The starting design was an 87-residue minibinder that laid its third and fourth helices across strands and loops of a CBM20 domain-containing protein from Verrucomicrobiota.

Target sequence: MKKTTTKITKAASSSSRPAAARPARKAPAKKPAARTTSTKINATIDVGFGNTLYIRGEGPGLSWDRGLAMDCTADDQWTITISDAATPIVFKFLLNDTTWCAGNDYTVEPGGSTTVTPIF

Starting binder: SRLRREALEMAREFLENFEGDEPGVREALERLVELLEEGDESAIEAAARIRRELEELNNEIKSEQDRIRANKLMGAAYKYIKALANQ

Here is the predicted structure of the unmutated complex.
Amino acid sequence: MKKTTTKITKAASSSSRPAAARPARKAPAKKPAARTTSTKINATIDVGFGNTLYIRGEGPGLSWDRGLAMDCTADDQWTITISDAATPIVFKFLLNDTTWCAGNDYTVEPGGSTTVTPIF
Amino acid sequence: SRLRREALEMAREFLENFEGDEPGVREALERLVELLEEGDESAIEAAARIRRELEELNNEIKSEQDRIRANKLMGAAYKYIKALANQ
Repeated sequence: MKKTTTKITKAASSSSRPAAARPARKAPAKKPAARTTSTKINATIDVGFGNTLYIRGEGPGLSWDRGLAMDCTADDQWTITISDAATPIVFKFLLNDTTWCAGNDYTVEPGGSTTVTPIF
Repeated sequence: SRLRREALEMAREFLENFEGDEPGVREALERLVELLEEGDESAIEAAARIRRELEELNNEIKSEQDRIRANKLMGAAYKYIKALANQ
């Protein structure tokens, strides 16, 4: 019945860290390390053995000129995590970074998670 | 802007070098060139028309070599469409 979300329901996670921290983090030379938003994009599709699903778009580390290979976690499951997004991520999928999926762009809000099934 | 010109140049080069017989590919490229030459319509309407022609192109291409060319054009065109949305 009560399944306490032991899992750190707070995906925001780390914040619960040694709490401490922050004393006068007065700008040393560089940036303090802040763990920010983690955005997950998942795709459910079997693209066949030997093929890889890629993602292109707008977001940290993304571009429309070259895709990033997604991580295959099952025969029909692909995932990628984008760190530090501050605005919605806009994206599309490609097969082997050459063949674009059909339809309009997808979007996901920073810190969110989305799972879609692209059509090729 | 420069994104439009870049996409237009790629589309023109693709059309100039296209030797295939598929009428759907040539027609989509010709319409895409016209849309990119116009440049002055409502940003929403222009983006929608360009997306439609890119979808048609994607669906009609059969050869691997043409898919590689189309991939580059689609990347440039998506950058332009996003720039229109951010005006």

On binder helix 3, R51 formed a salt bridge with target D105, while E55 and N58 hydrogen-bonded to the target backbone at G103 and W100, respectively. On helix 4, R67 rested against target T99, and N71 hydrogen-bonded to target R56, W100 and the backbone of D97. Further along, M74 and Y78 met the target's W100, Y78 and K79 met its W64, and K82 lay against its E58.

Nothing here was measured: the structures were computed, and each effect came from comparing how the predicted interfaces were rated.

Given Y78E, the first design was expected to bind far less well than the parent sequence, meaning the best design up to that point. The tyrosine had lain against target W64, K92 and W100 and hydrogen-bonded to K92, whereas the glutamate variant had no reliable placement. An acid could in principle pair with that lysine, but it probably could not replace a broad ring beside two tryptophans.

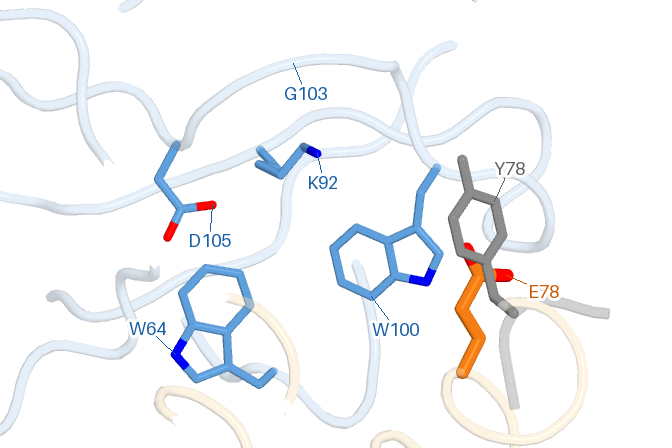
Y78E near target W64, K92 and W100, with the old side chain in gray, the new one in orange and target residues in blue. Each close-up shows one of several predicted models, with close polar atoms joined by dashes; the description keeps to bonds found in a majority of the models.

Against the target, the N58H design was predicted to perform worse than the parent sequence. Asparagine had touched target W100 and hydrogen-bonded to its backbone, and with histidine the docking became uncertain. A backbone partner has little freedom to adjust, so the bulkier ring may have missed the geometry that the amide offered.

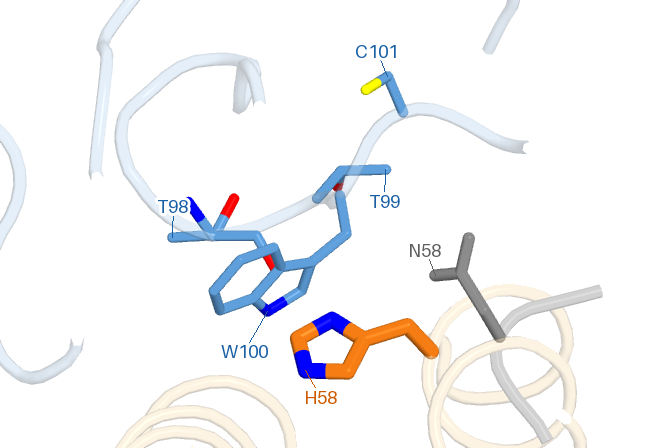
N58H alongside target T98, T99, W100 and C101.

Bearing N58Y and K79N, the binder was modelled as binding much less strongly. No dependable pose emerged. The edits removed both the amide that bonded to the target's W100 backbone and the lysine that reached across target W64 to pair with D65. Either loss could have mattered, and their effects could not be separated.

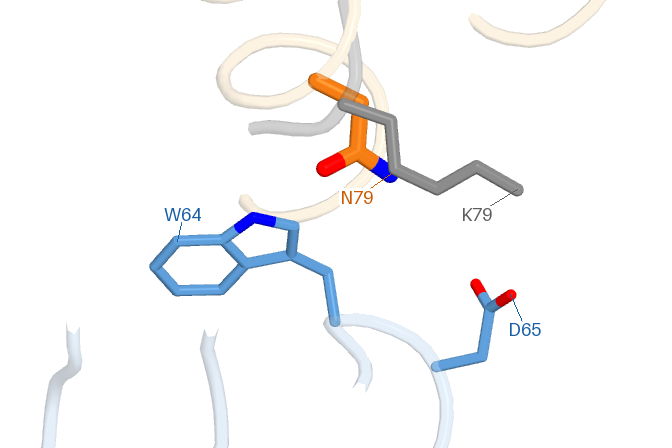
K79N near target W64 and D65, with the variant laid onto the parent's pose.

In this model, R67T appeared to leave the binder far worse at binding the target. Arginine had leaned on target T99, and the threonine variant could not be placed with confidence. Threonine has much less reach, and its branching close to the backbone suits a helix poorly, so the cost may have involved helix 4 itself as well as the contact.

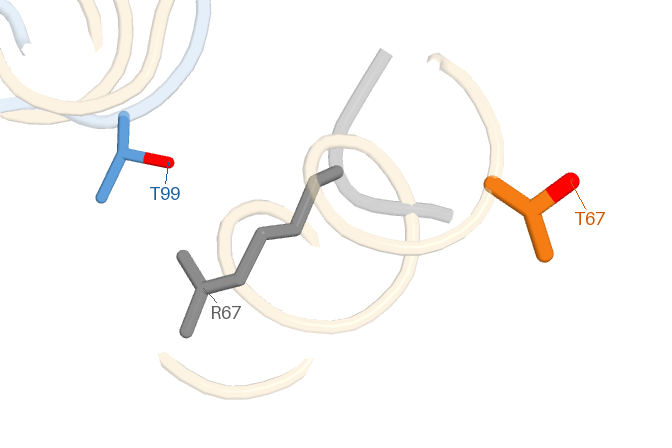
R67T beside target T99, with the variant superimposed on the parent's pose.

With A70L, the design was expected to surpass the parent sequence in binding, and the edit was carried forward. Neither alanine nor leucine at this helix 4 position made a steady target contact, but the pose moved. Binder Y78 gained contact with target D105 while giving up its hydrogen bond to K92 and its packing against W100. The larger side chain may have acted indirectly, by changing how the helix sat.

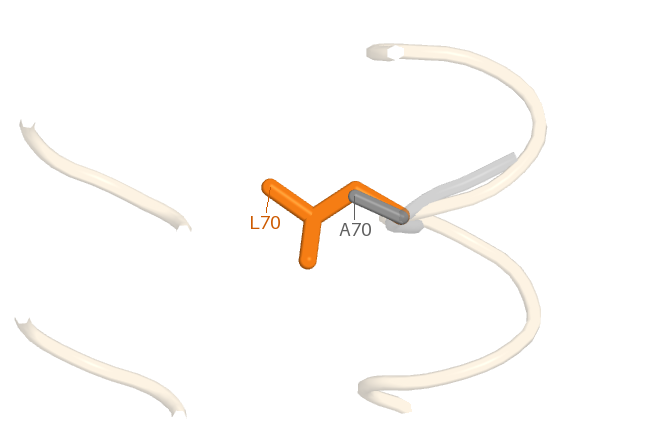
A70L, with the old binder laid onto the new pose and no target residue near enough to draw.

The S42E design was predicted to perform far worse against the target than the new parent sequence. This binder loop position had no lasting target contact before or after, yet the binder shifted. Its E55 picked up a salt bridge with target K92 and contact with W100, its N58 traded backbone bonds at target W100 and C101 for one at T98, and its Y78 left target K92. The new salt bridge apparently did not make up for the losses.

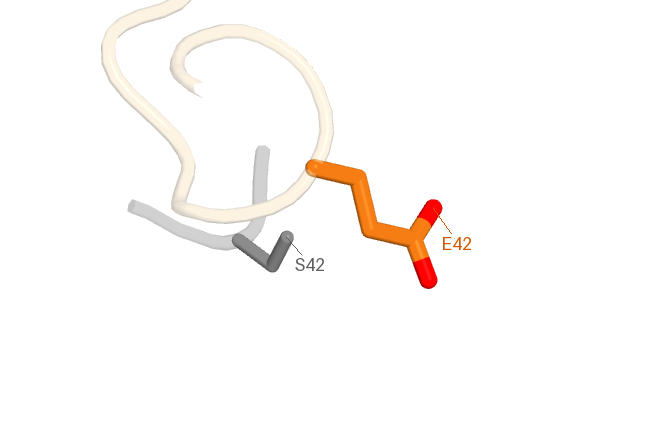
S42E, with the old binder overlaid on the new pose and no target residue within drawing range.

Carrying E41R, the binder was computed to bind much less strongly. Neither side chain at this loop position engaged the target steadily. The pose moved much as it had with S42E, with the same new partners for binder E55 and N58, although here binder N71 lost its hydrogen bond to target R56. The shared result suggested that N58 was better placed at target W100 and C101, but the contacts did not explain why loop edits moved it.

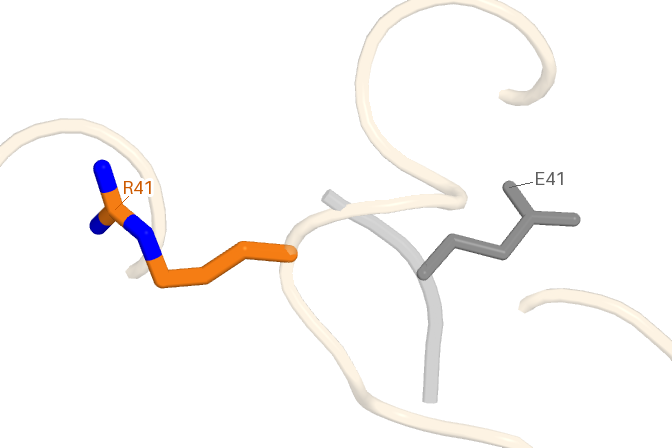
E41R, with the old binder laid onto the new pose and no target residue close enough to show.

Y78N appeared, in the model, to make the binder far worse at binding. In the parent sequence the ring sat against target W64, K92 and D105, and with asparagine no convincing pose was found. Since a neutral amide fared poorly just as glutamate had, the missing ring seemed a likelier cause than negative charge alone.

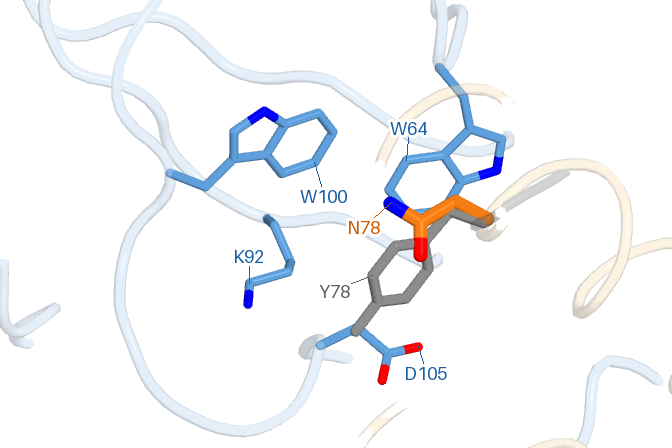
Y78N among target W64, K92, W100 and D105, with the variant placed on the parent's pose.

Given E41D and A85I, the design was expected to fall short of the parent sequence in binding. One edit shortened an acidic loop residue, and the other put a branched hydrophobic side chain near the end of helix 4. Neither position held a steady target contact in either form, so the contacts left this decline unexplained.

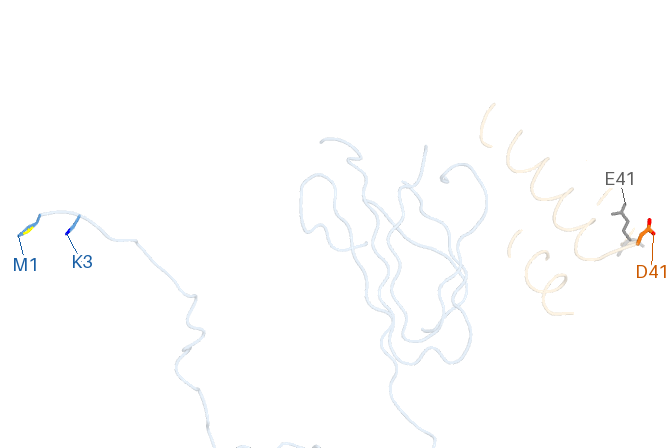
E41D with target M1 and K3.

Against the target, the design combining D40V and N71Y was predicted to perform far worse than the parent sequence. Its placement was unreliable. Binder D40 had been a loop residue with no regular target partner, whereas N71 had hydrogen-bonded to target R56, W100 and the D97 backbone. That made N71Y the more obvious suspect, though the pair alone could not establish it.

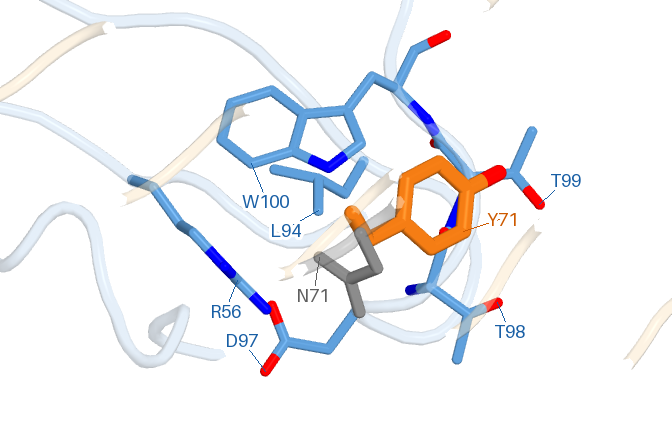
N71Y near target R56, L94, D97 and W100, with the variant laid onto the parent's pose.

With D40R and K79Y together, the binder's predicted binding was much weaker, and it had no well-defined pose. Binder K79 had lain against target W64 and D65 and formed a salt bridge with the aspartate. Tyrosine might pack beside a tryptophan but cannot supply that positive charge. The charge reversal in the binder loop may also have contributed.

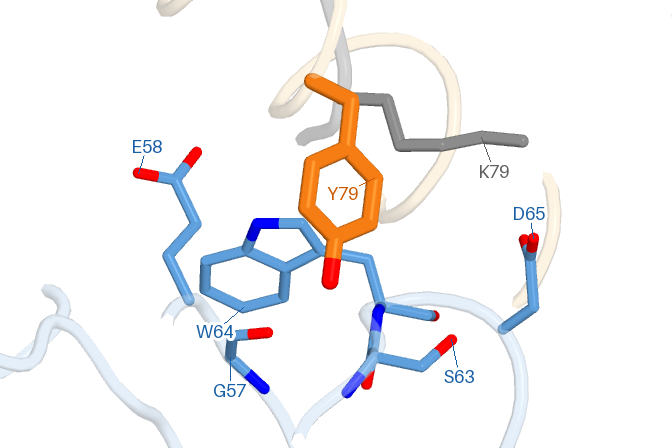
K79Y near target E58, W64 and D65, with the variant overlaid on the parent's pose.

In this model, N71Y by itself left the binder far worse at binding the target. The asparagine's hydrogen bonds again gave way to an uncertain pose, showing that D40V was not needed for a large drop. A tyrosine ring was plausibly too big for the space by target R56, D97 and W100.

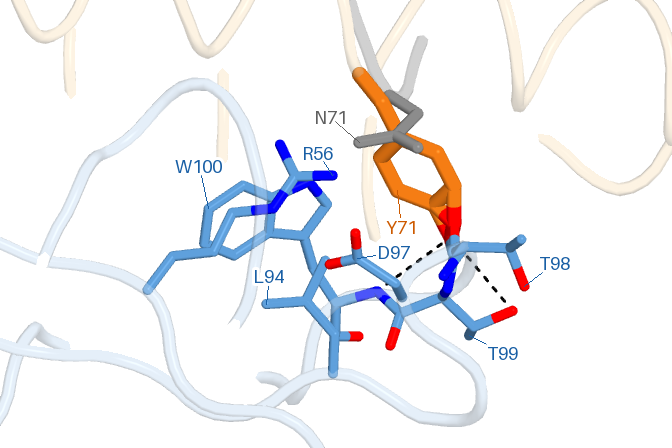
N71Y with target R56, L94, D97, T98, T99 and W100.

Given E41S and Y78E, the design was expected to fall far below the parent sequence in binding. Binder E41 had no steady target contact to lose, while Y78 had packed against target W64, K92 and D105. The variant could not be docked reliably, consistent with the earlier result for Y78E alone, and the serine's own effect remained unknown.

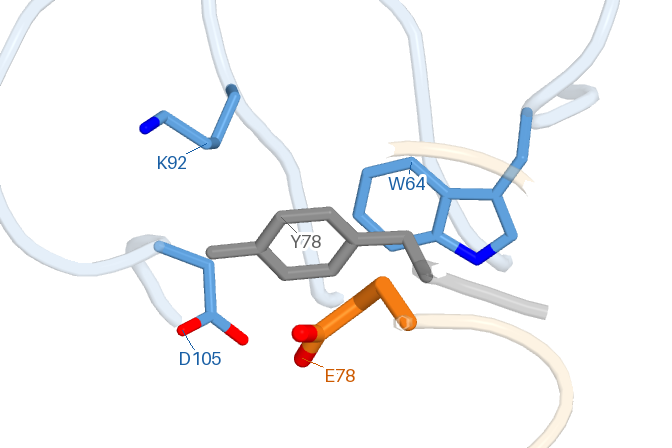
Y78E beside target W64, K92 and D105, with the variant set on the parent's pose.

The design with R52A and N71V was predicted to perform better against the target, and it became the parent sequence. Position 52 on helix 3 made no steady target contact as either residue. V71 packed against target T98 in place of the asparagine's hydrogen bonds, and the pose shifted so that binder M74 gained contact with target K92. Those hydrogen bonds were therefore dispensable in this setting, and compact valine may have fitted where tyrosine could not. Neither edit was tried alone, so the gain belonged to the pair.

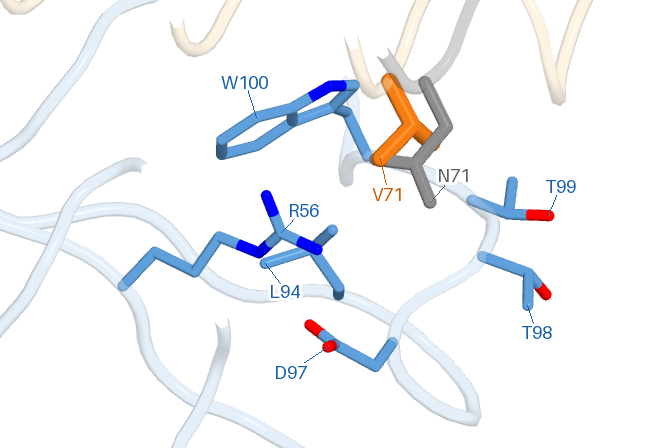
N71V among target R56, L94, D97, T98 and W100.

Bearing A76K, the binder was predicted to bind much less strongly. The alanine on helix 4 had no persistent target contact, yet the lysine variant lacked a trustworthy pose. A long, charged side chain might have disturbed the binder's own packing, but the contacts offered no direct explanation.

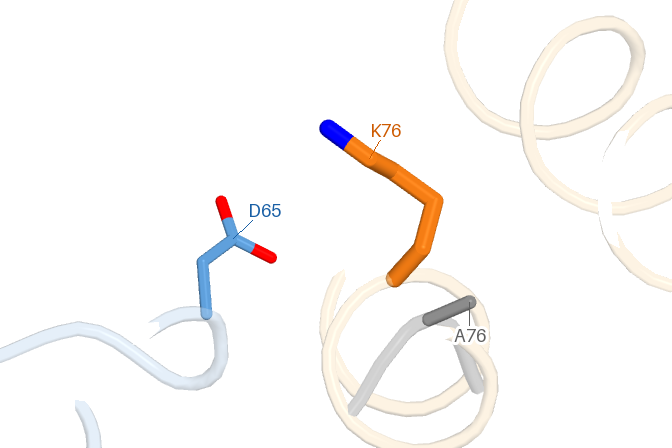
A76K near target D65.

As modelled, R51N left the binder far poorer at binding the target. Arginine had formed a salt bridge from helix 3 to target D105, and without it the placement became doubtful. Asparagine is both shorter and uncharged, so it probably could not secure this part of the interface.

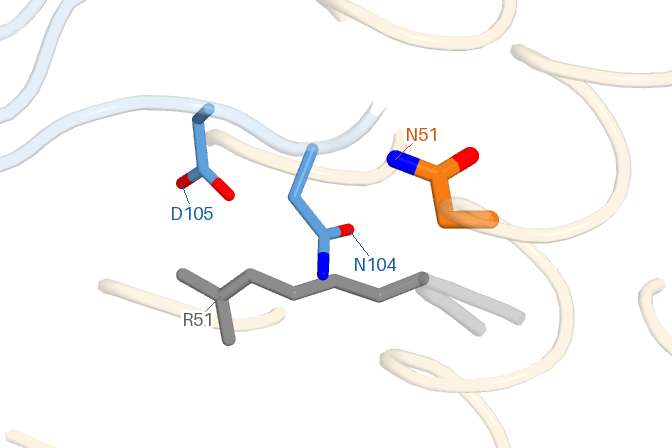
R51N near target N104 and D105, with the variant laid onto the parent's pose.

With K79R, the design was expected to fall well short of the parent sequence in binding. Arginine kept the contact with target W64 and the salt bridge with D65, losing only the lysine's close packing against D65. Its broad, flat tip may have fitted less neatly, but so small a change in contacts did not fully explain so large a drop. Preserving the charge was evidently not enough.

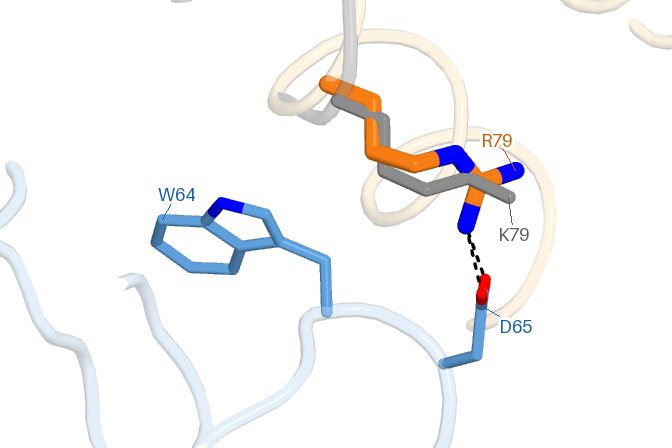
K79R beside target W64 and D65.

Against the target, the E55R design was predicted to outperform the parent sequence, and the edit was kept. Glutamate had touched target G103, while arginine lay along both G103 and N104. The longer side chain probably covered more of this loop, and a positive charge may also have suited the neighbourhood of target D105, although no new salt bridge appeared.

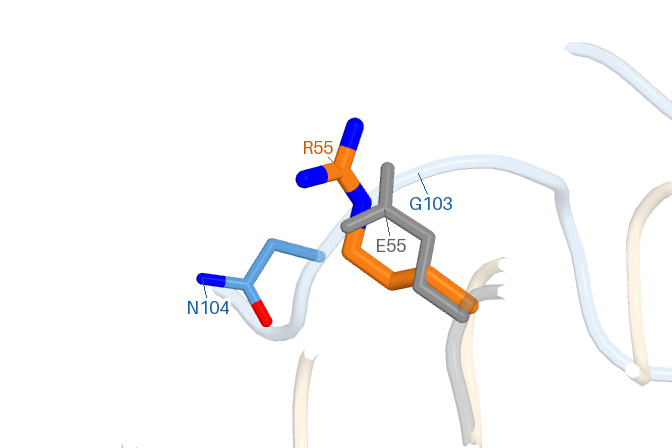
E55R alongside target G103 and N104.

Carrying Y78R, the binder was computed to bind far less strongly. Tyrosine's packing against target W64, K92 and D105 gave way to an unreliable pose. Arginine offered length and a possible partner for D105, but it also brought positive charge toward K92. With acidic, neutral and basic replacements all faring badly, loss of the aromatic ring was the simplest common explanation.

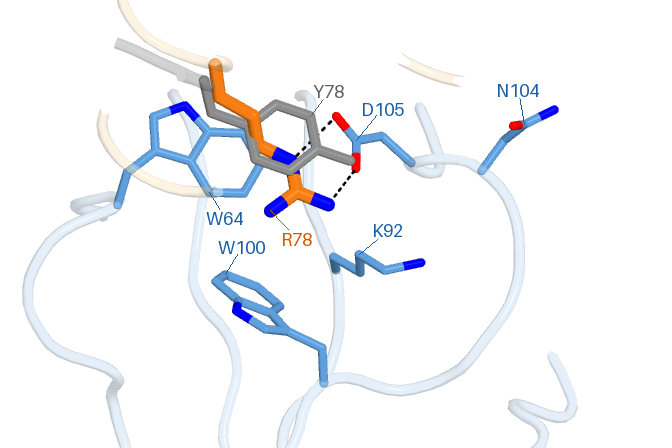
Y78R among target W64, K92, W100, N104 and D105.

The best design overall carried R52A, E55R, A70L and N71V. Its interface was modelled with confidence, and it was predicted to bind far better than the starting design.

Final binder: SRLRREALEMAREFLENFEGDEPGVREALERLVELLEEGDESAIEAAARIRAELRELNNEIKSEQDRIRLVKLMGAAYKYIKALANQ

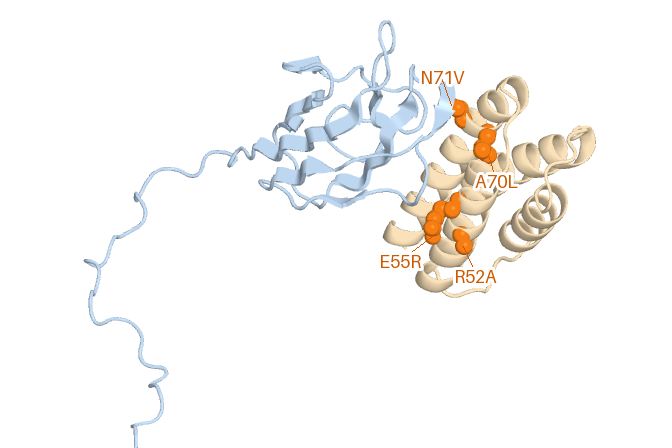
The final complex, with the target in pale blue, the binder in pale orange and side chains that differ from the start as orange spheres.

For this target, the predictions favored a helix 4 that covered the tryptophans and their neighbours: tyrosine at binder position 78 against target W64, K92 and D105, methionine at 74 against target K92 and W100, and lysine specifically at 79 to cross target W64 and pair with D65. They also favored leucine at 70, apparently indirectly, and a compact residue at 71, where valine, introduced with R52A, ended up against target L94 and T98. Binder K82 met target E58, though like M74 it was never varied. On helix 3, the preference was for arginine at 51 to pair with target D105, arginine at 55 along target G103 and N104, and asparagine at 58 to bond to the target backbone at W100 and C101.

The predictions disfavored polar, nonaromatic replacements for binder Y78, rings at 58 or 71, and the shorter side chains tried at 51 and 67. They also argued against treating positions without target contacts as free to change, since E41R, S42E and A76K each brought a large loss in predicted binding.